The starting design is a 124-residue nanobody modelled against a DUF493 domain-containing protein from Helicobacter. It sits side-on, with its framework along a target strand and its CDRs over the neighbouring helices.

Target sequence: MGRTQDRPRIDYPCKWEYRIIATQEQAVVMAVFEIIEGEYQLEIANHSANGRFVSLHLIVEVASEKIRDEIFQKLTKIPQVKMVI

Starting binder: DVQLVESGGGLVQAGGSLRLSCAASGFTIGNYDTYWGRQAPGKGREWVSGIAAGKTQTAYASSVKGRFTISRDNAKNTLYLQMNNLKPEDTALYYCARVDWDSPYSPEPPTEHWGQGTQVTVSS

The predicted pose of the binder on its target:
């Protein structure tokens, strides 16, 4: 049996966290409502020192790697989003 | 005409609870994304909690997660905010808002219709 097997595979469905850096929290919150099907948690966490950026934490159950990547791509298309981690 | 009227604010001791109501008229509340915001004296507006049009999805600011619950009653055309375990830091004017926009990908930010707000004051 391979003990040099690569890192463990992600078992789906699973909870996934996206960290979203944005310029406007309300637009992102409302965009997420439109983008995400099903249950999720969304928290507005931190504002930058000058208030120009906000971080949001989106936790959502994803059914597959394809769905996980599709959500990532959709989040990056939100105009007020600067980075998704 | 679009109108949002908040009620249910008042004075409460720390650790207490309040339920805020936002009665909507001129539109069907379930057809719009809606949210609660608050503004403490001398501070900017803070987004508190939102609920999606036609869905059960909700979102919360981290400062209120686990203590506040947003809900909507479409039959009464009313948005609610249940606030538990209140803290002096929660003292603010609380207002509800309806969000208007074309698309989550629009470069223009959404526009909003606001109520006048209801005062919540939490004593220590």
């Amino acid at each position: 049996m391979g003990r040099t097997q690569d890192r463990p595979r992600i078992d789906y469905p699973c909870k996934w966290e996206y960290r979203i850096i944005a310029t406007q929290e309300q637009a992102v919150v409302m965009a997420v409502f439109e983008i995400i099907e099903g249950e999720y948690q969304l928290e507005i966490a931190n504002h930058s020192a000058n208030g120009r950026f906000v971080s949001l934490h989106l936790i959502v159950e994803v059914a597959s790697e394809k769905i996980r990547d599709e959500i990532f791509q959709k989040l990056t298309k939100i105009p007020q989003v600067k980075m998704v981690i | 005409d679009v109108q949002l009227v908040e009620s249910g604010g008042g004075l409460v001791q720390a650790g207490g609870s309040l339920r805020l109501s936002c009665a909507a008229s001129g539109f069907t509340i379930g057809n719009y994304d809606t949210y609660w915001g608050r503004q403490a004296p001398g501070k900017g507006r803070e987004w508190v909690s939102g609920i999606a049009a036609g869905k059960t999805q909700t979102a919360y600011a981290s400062s209120v997660k686990g203590r506040f619950t947003i809900s909507r009653d479409n039959a009464k055309n009313t948005l609610y905010l249940q606030m538990n375990n209140l803290k002096p830091e929660d003292t603010a004017l609380y207002y509800c808002a309806r969000v208007d926009w074309d698309s989550p990908y629009s470069p223009e930010p959404p526009t909003e219709h606001w109520g006048q707000g209801t005062q919540v004051t939490v004593s220590s």

With each chain numbered sequentially, binder Tyr60 and Ser62 pair backbone to backbone with target Leu42 and Ile44. CDR1 and CDR2 gather around target Met30 and Phe33, while CDR3 reaches across to target Lys77 and Ile78. All structures and binding effects described here are predictions, and none should be taken as an experimental result.

## Design 1: Lys55 and Pro107

The first design combines p.Lys55Leu and p.Pro107Ala. In CDR2, Lys55 hydrogen-bonds to the backbone of target Phe33; in CDR3, Pro107 only grazes target Pro79 and Gln80.

The modelled interface deteriorates sharply, and the binder cannot be placed reliably. Leucine cannot supply lysine's side-chain hydrogen bond and alanine may loosen the loop, so either could be responsible.

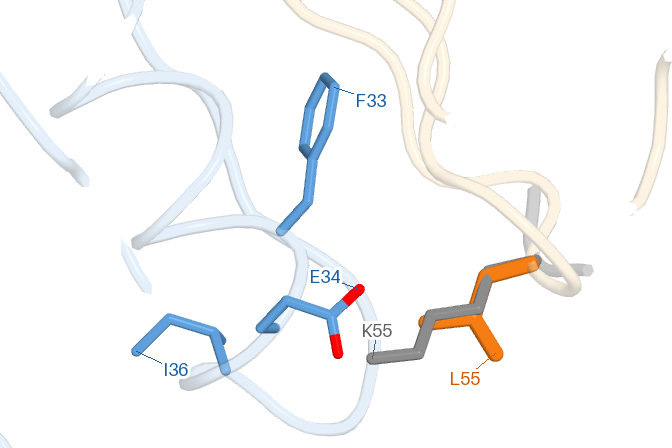
The p.Lys55Leu variant on the earlier pose, with the old side chain gray, the new one orange, and target Phe33, Glu34 and Ile36 blue. Dashes in these pictures mark polar contacts in a single prediction; a bond that most other predictions lack is treated as absent in the text.

## Design 2: Trp101

The substitution p.Trp101Gly removes a CDR3 ring that lies against target Ala27, Met30 and Ala31.

The modelled interface improves, and this becomes the parent sequence, on which subsequent substitutions are made. Gly101 has no lasting target contact, but binder Tyr35 now meets target Gln26 and binder Pro110 meets target Met30, which binder Asp33 leaves. Less bulk or a freer backbone probably lets the surrounding residues settle.

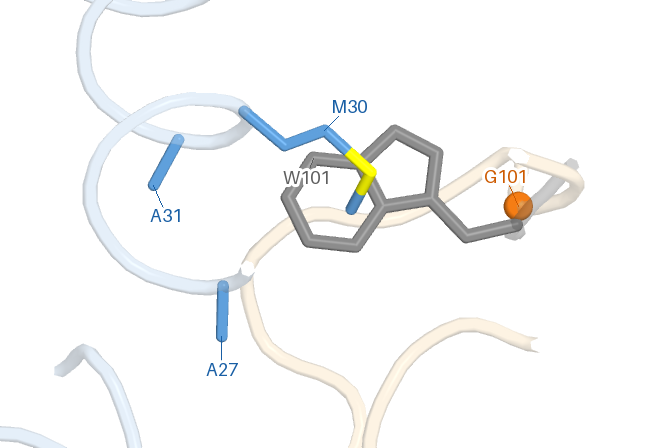
The p.Trp101Gly site beside target Ala27, Met30 and Ala31.

## Design 3: Val99 and Tyr105

Both p.Val99Pro and p.Tyr105Asp fall in CDR3, where Val99 rests on target Gln26 and Tyr105 on target Lys77 and Ile78.

Together they cause a large deterioration in the modelled interface, leaving no trustworthy pose. Proline may distort the base of the loop, while aspartate puts a short, charged group where a ring covered largely aliphatic surface.

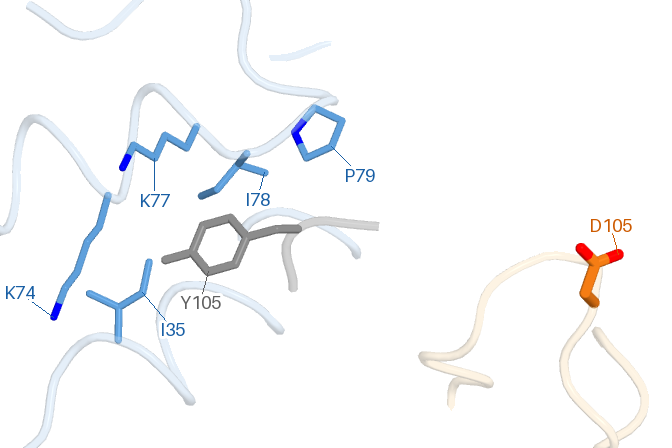
The p.Tyr105Asp substitution overlaid on the earlier pose, with target Ile35, Lys74, Lys77, Ile78 and Pro79.

## Design 4: Pro107 and Glu108

Next come p.Pro107Glu and p.Glu108Asp. Both old CDR3 residues brush target Gln80, and Pro107 also skims target Pro79.

Here the modelled interface improves, and both substitutions enter the parent sequence. Glu107 lies against target Pro79 and hydrogen-bonds through its own backbone to Gln80, while Asp108 stays peripheral. Binder Ser62 also gains a hydrogen bond to target Glu43. Replacing proline frees a backbone amide, a plausible advantage, though neither substitution is tested alone.

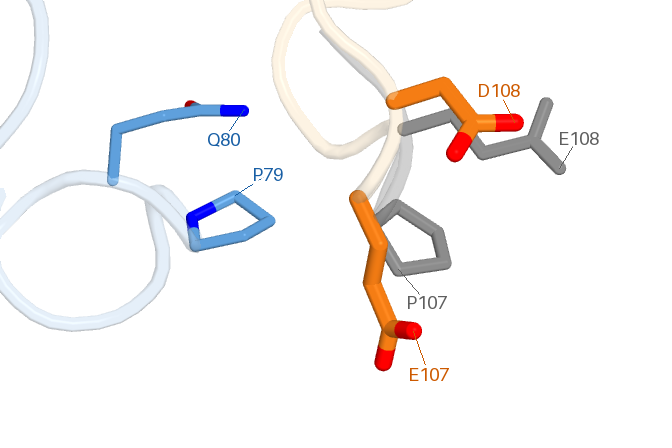
The p.Pro107Glu and p.Glu108Asp sites with target Pro79 and Gln80.

## Design 5: Ala52 and Val99

This design pairs p.Ala52Phe in CDR2 with p.Val99Lys in CDR3. Ala52 sits against target Phe33, and Val99 against target Gln26.

The modelled interface deteriorates severely, with no dependable placement of the binder. A phenyl ring may not fit where a methyl group did, and lysine may bring an unpaired charge close to the target helix.

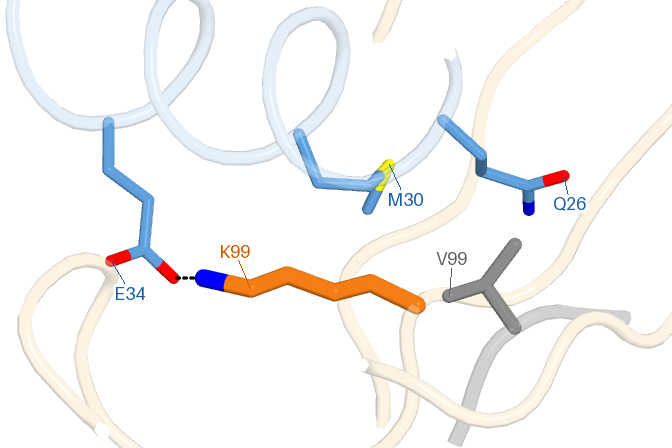
The p.Val99Lys site with target Gln26, Met30 and Glu34.

## Design 6: Gln57 and Pro104

The substitutions are p.Gln57Val and p.Pro104Trp. Gln57, in CDR2, contacts target Phe33 and Tyr40 and hydrogen-bonds to the latter's backbone. Pro104, in CDR3, nestles against target Ala31, Glu34 and Ile35.

A steep deterioration of the modelled interface follows, and the pose becomes uncertain. Valine lacks glutamine's reach and amide, and tryptophan may crowd the helix; their effects cannot be separated.

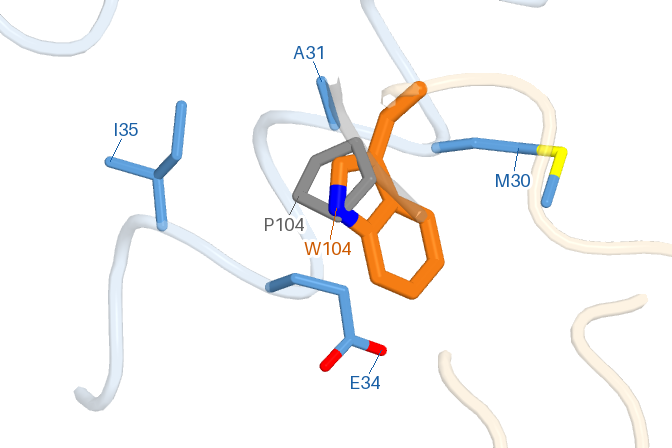
The p.Pro104Trp site with target Met30, Ala31, Glu34 and Ile35.

## Design 7: Ser106 and Asp108

In CDR3, p.Ser106Gly accompanies p.Asp108Ser. The Ser106 backbone hydrogen-bonds to target Gln80, which Asp108 scarcely reaches.

The modelled interface deteriorates markedly. Gly106 loses that bond and Ser108 remains marginal. Binder Trp47 also lets go of target Gln26, although new contacts form elsewhere. Since the Ser106 bond came from the backbone, a change in loop shape seems a likely cause.

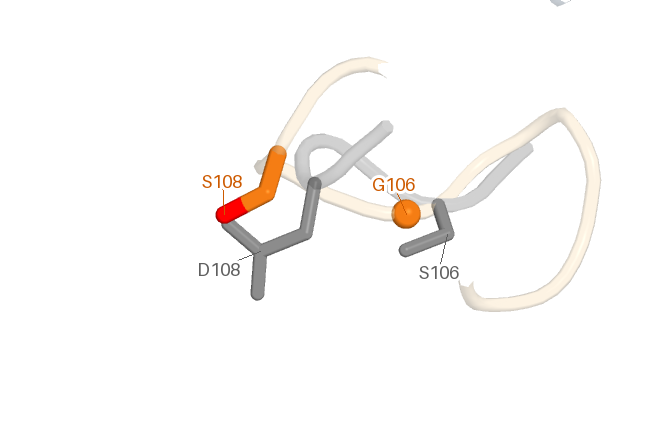
The p.Ser106Gly and p.Asp108Ser sites, with no target residue near enough to draw.

## Design 8: Gln57 and Tyr105

Here p.Gln57Ser joins p.Tyr105His. Gln57 lies on target Phe33 and Tyr40, bonding to the Tyr40 backbone, and Tyr105 covers target Ile35, Lys77 and Ile78.

Relative to the parent sequence, the modelled interface deteriorates greatly. Ser57 still contacts target Tyr40 and bonds to the Gly38 backbone, but gives up Phe33. His105 merely grazes target Pro79. Both smaller residues appear to leave hydrophobic surface uncovered.

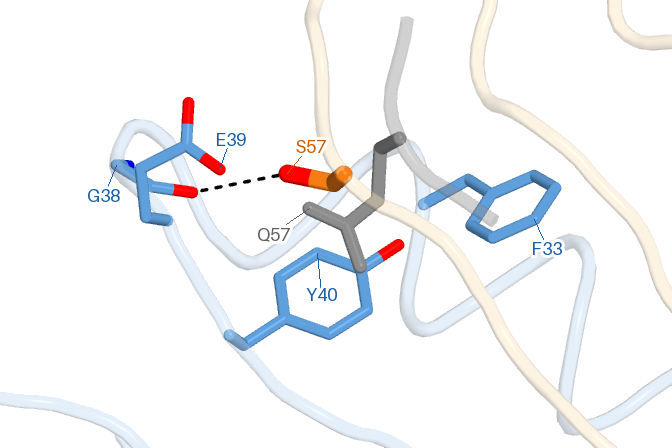
The p.Gln57Ser site with target Phe33, Gly38, Glu39 and Tyr40.

## Design 9: Gln57 and Pro109

This design carries p.Gln57Thr and p.Pro109Gln. Gln57 bridges target Phe33 and Tyr40, whereas Pro109 in CDR3 has only fleeting contact with target Gln80.

The modelled interface deteriorates so heavily that no convincing pose emerges. Threonine, like valine and serine, may be too short at position 57, but each has arrived with a second substitution, here one that could relax CDR3.

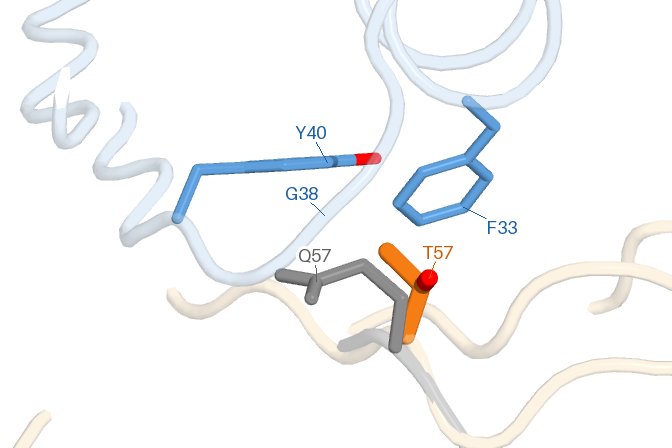
The p.Gln57Thr variant laid onto the earlier pose, with target Phe33, Gly38 and Tyr40.

## Design 10: Asp108 and Pro109

The adjacent substitutions p.Asp108Gln and p.Pro109His replace CDR3 residues at the fringe of target Gln80.

The result is a pronounced deterioration of the modelled interface. His109 contacts and hydrogen-bonds to target Gln24, but Gln108 finds no steady partner, and binder Trp47 and Val99 lose interactions with target Gln26. The local gain may come at the expense of the loop's overall fit.

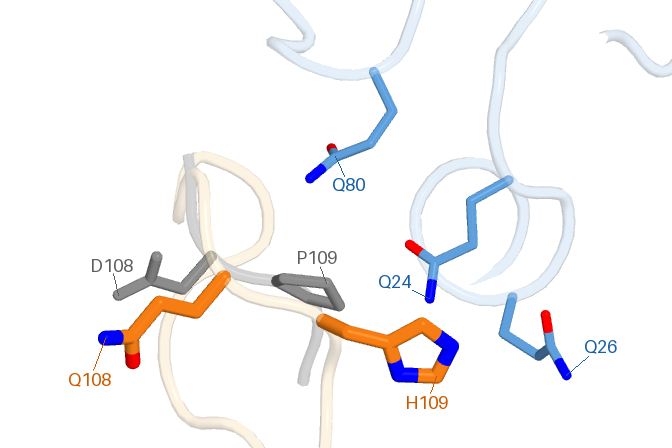
The p.Pro109His and p.Asp108Gln sites with target Gln24, Gln26 and Gln80.

## Design 11: Tyr35

In CDR1, p.Tyr35Arg replaces a ring resting on target Gln26.

The modelled interface is essentially unchanged, and the parent sequence keeps tyrosine. Arg35 hardly reaches target Gln26, which binder Pro110 now contacts. The ring therefore seems dispensable in this pose.

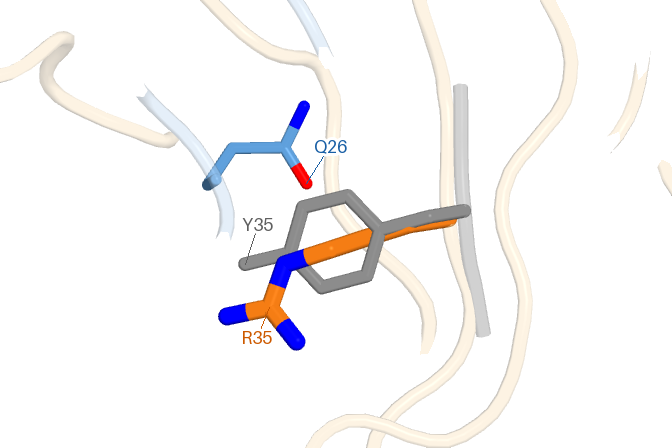
The p.Tyr35Arg site beside target Gln26.

## Design 12: Asp33 and Glu112

This design combines p.Asp33Leu in CDR1 with p.Glu112Asp in CDR3. Asp33 touches target Phe33 and lies near the similarly charged Glu34; Glu112 just brushes target Gln26.

The modelled interface improves, giving a new parent sequence. Leu33 lies against target Met30 and Phe33, while Asp112 contacts and hydrogen-bonds to target Gln26 despite the nearby negative charge of target Glu25. The pose shifts, and framework Arg45 gains a salt bridge to target Glu25 and backbone pairing with Ile44. Trading repulsion for hydrophobic contact at binder position 33 makes chemical sense, but either substitution could drive the gain.

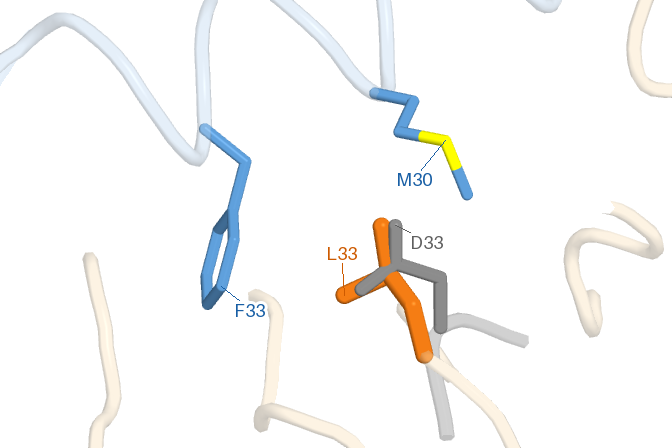
The p.Asp33Leu site with target Met30 and Phe33.

## Design 13: Pro110

The single substitution p.Pro110Val alters a CDR3 residue seated on target Gln26, Ala27 and Met30.

With valine, the modelled interface deteriorates substantially. Val110 adds a backbone hydrogen bond to target Gln24 but no longer reaches Met30. Binder Pro109 loses its packing, and binder Tyr105 its bond to the target Lys74 backbone. The proline ring probably both covers the methionine and shapes the loop.

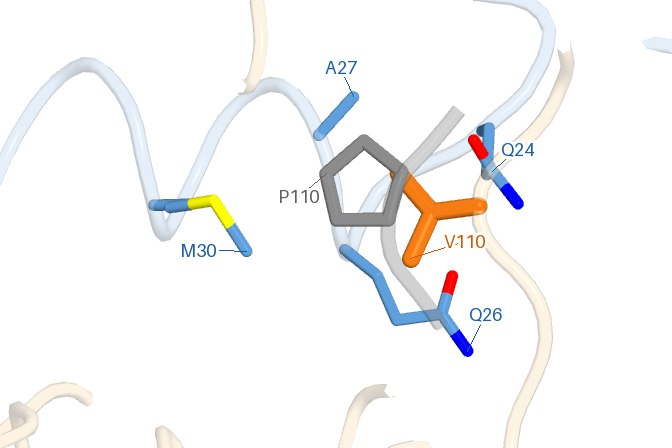
The p.Pro110Val site with target Gln24, Gln26, Ala27 and Met30.

## Design 14: Ser106 and Asp112

Here p.Ser106Lys comes with p.Asp112Glu. Ser106 now only skims target Pro79 and Gln80, while Asp112 sits against target Gln26 and hydrogen-bonds to it.

The modelled interface deteriorates strongly. Lys106 stays peripheral, and Glu112 keeps the hydrogen bond without the packing. The pose shifts, separating binder Arg45 from target Ile44. The shorter acid may suit position 112 better, although the lysine could also be responsible.

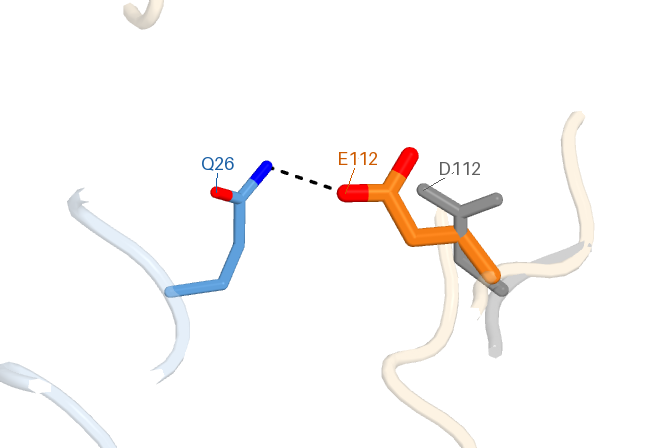
The p.Asp112Glu site near target Gln26, with the old binder laid onto the new pose.

## Design 15: Asn31

The substitution p.Asn31Lys changes a CDR1 residue with no persistent target contact.

The modelled interface deteriorates by a wide margin. Lys31 has no steady partner either, yet the pose moves and binder Arg45 loses its links to target Glu25 and Ile44. The contacts do not explain why this substitution moves the binder.

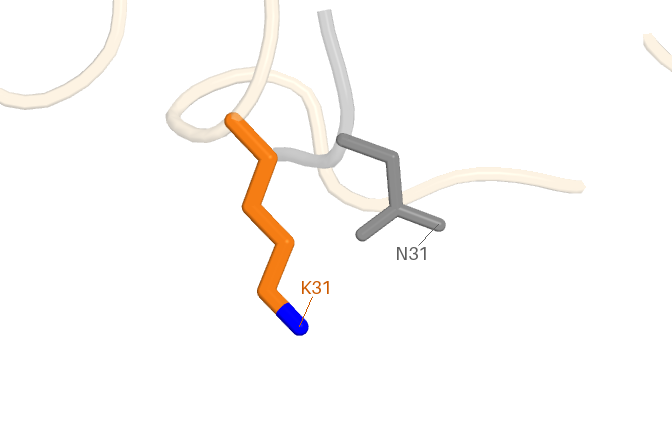
The p.Asn31Lys site, with no target residue close enough to show.

## Design 16: Glu107 and Thr111

In CDR3, p.Glu107Asp is paired with p.Thr111Lys. Glu107 leans on target Pro79, and Thr111 lightly touches target Gln26.

This pair makes the modelled interface deteriorate sharply. Asp107 only grazes target Pro79 and Gln80, Lys111 finds no stable contact, and binder Arg45 loses its salt bridge and backbone pairing. Aspartate may be too short to lean on the proline, though an effect of the lysine cannot be excluded.

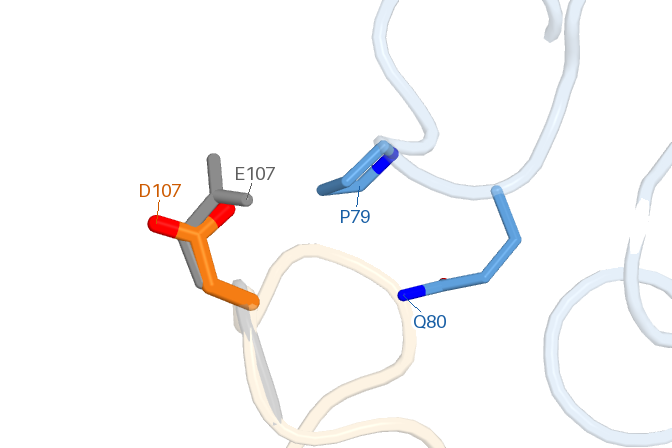
The p.Glu107Asp site with target Pro79 and Gln80.

## What this target wants from a binder

The best overall is design 12, carrying p.Asp33Leu, p.Trp101Gly, p.Pro107Glu, p.Glu108Asp and p.Glu112Asp. Its modelled interface is greatly improved over the start, though predicted with only moderate confidence.

Final binder: DVQLVESGGGLVQAGGSLRLSCAASGFTIGNYLTYWGRQAPGKGREWVSGIAAGKTQTAYASSVKGRFTISRDNAKNTLYLQMNNLKPEDTALYYCARVDGDSPYSEDPPTDHWGQGTQVTVSS

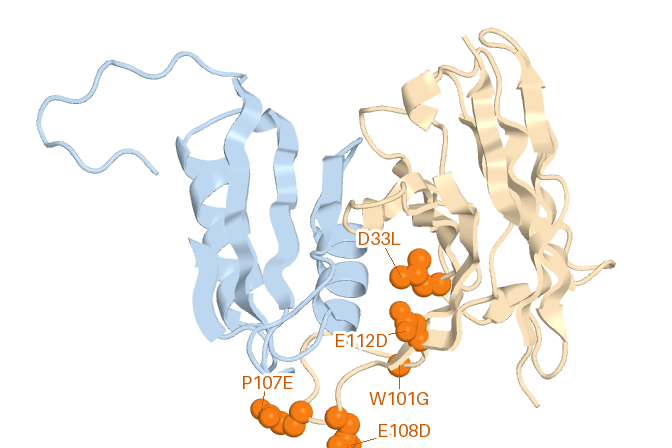
The final complex, with the target pale blue, the binder pale orange and side chains that differ from the start as orange spheres.

The predictions favor compact hydrophobic cover for target Met30 and Phe33, supplied by binder Leu33, Ala52, Ala59, Val99, Pro104 and Pro110, with the longer, polar Gln57 alongside. The framework pairs with the target strand in a shifted register: binder Arg45, Trp47 and Tyr60 meet target Ile44, Leu42 and Tyr40, respectively. Basic side chains at binder positions 45 and 65 complement target Glu25 and Glu39.

In CDR3, they favor glycine over tryptophan at 101 and proline over valine at 110, both shown by single substitutions. Paired substitutions give less direct support for tyrosine at 105 against target Lys77 and Ile78, glutamate at 107 against target Pro79, and aspartate at 112 against target Gln26.

The same predictions argue against lysine at binder position 31 and, more tentatively, against bulk at 52 or 104, shorter side chains at 57 or 105, replacing Val99 or Pro109, and adding lysines to CDR3.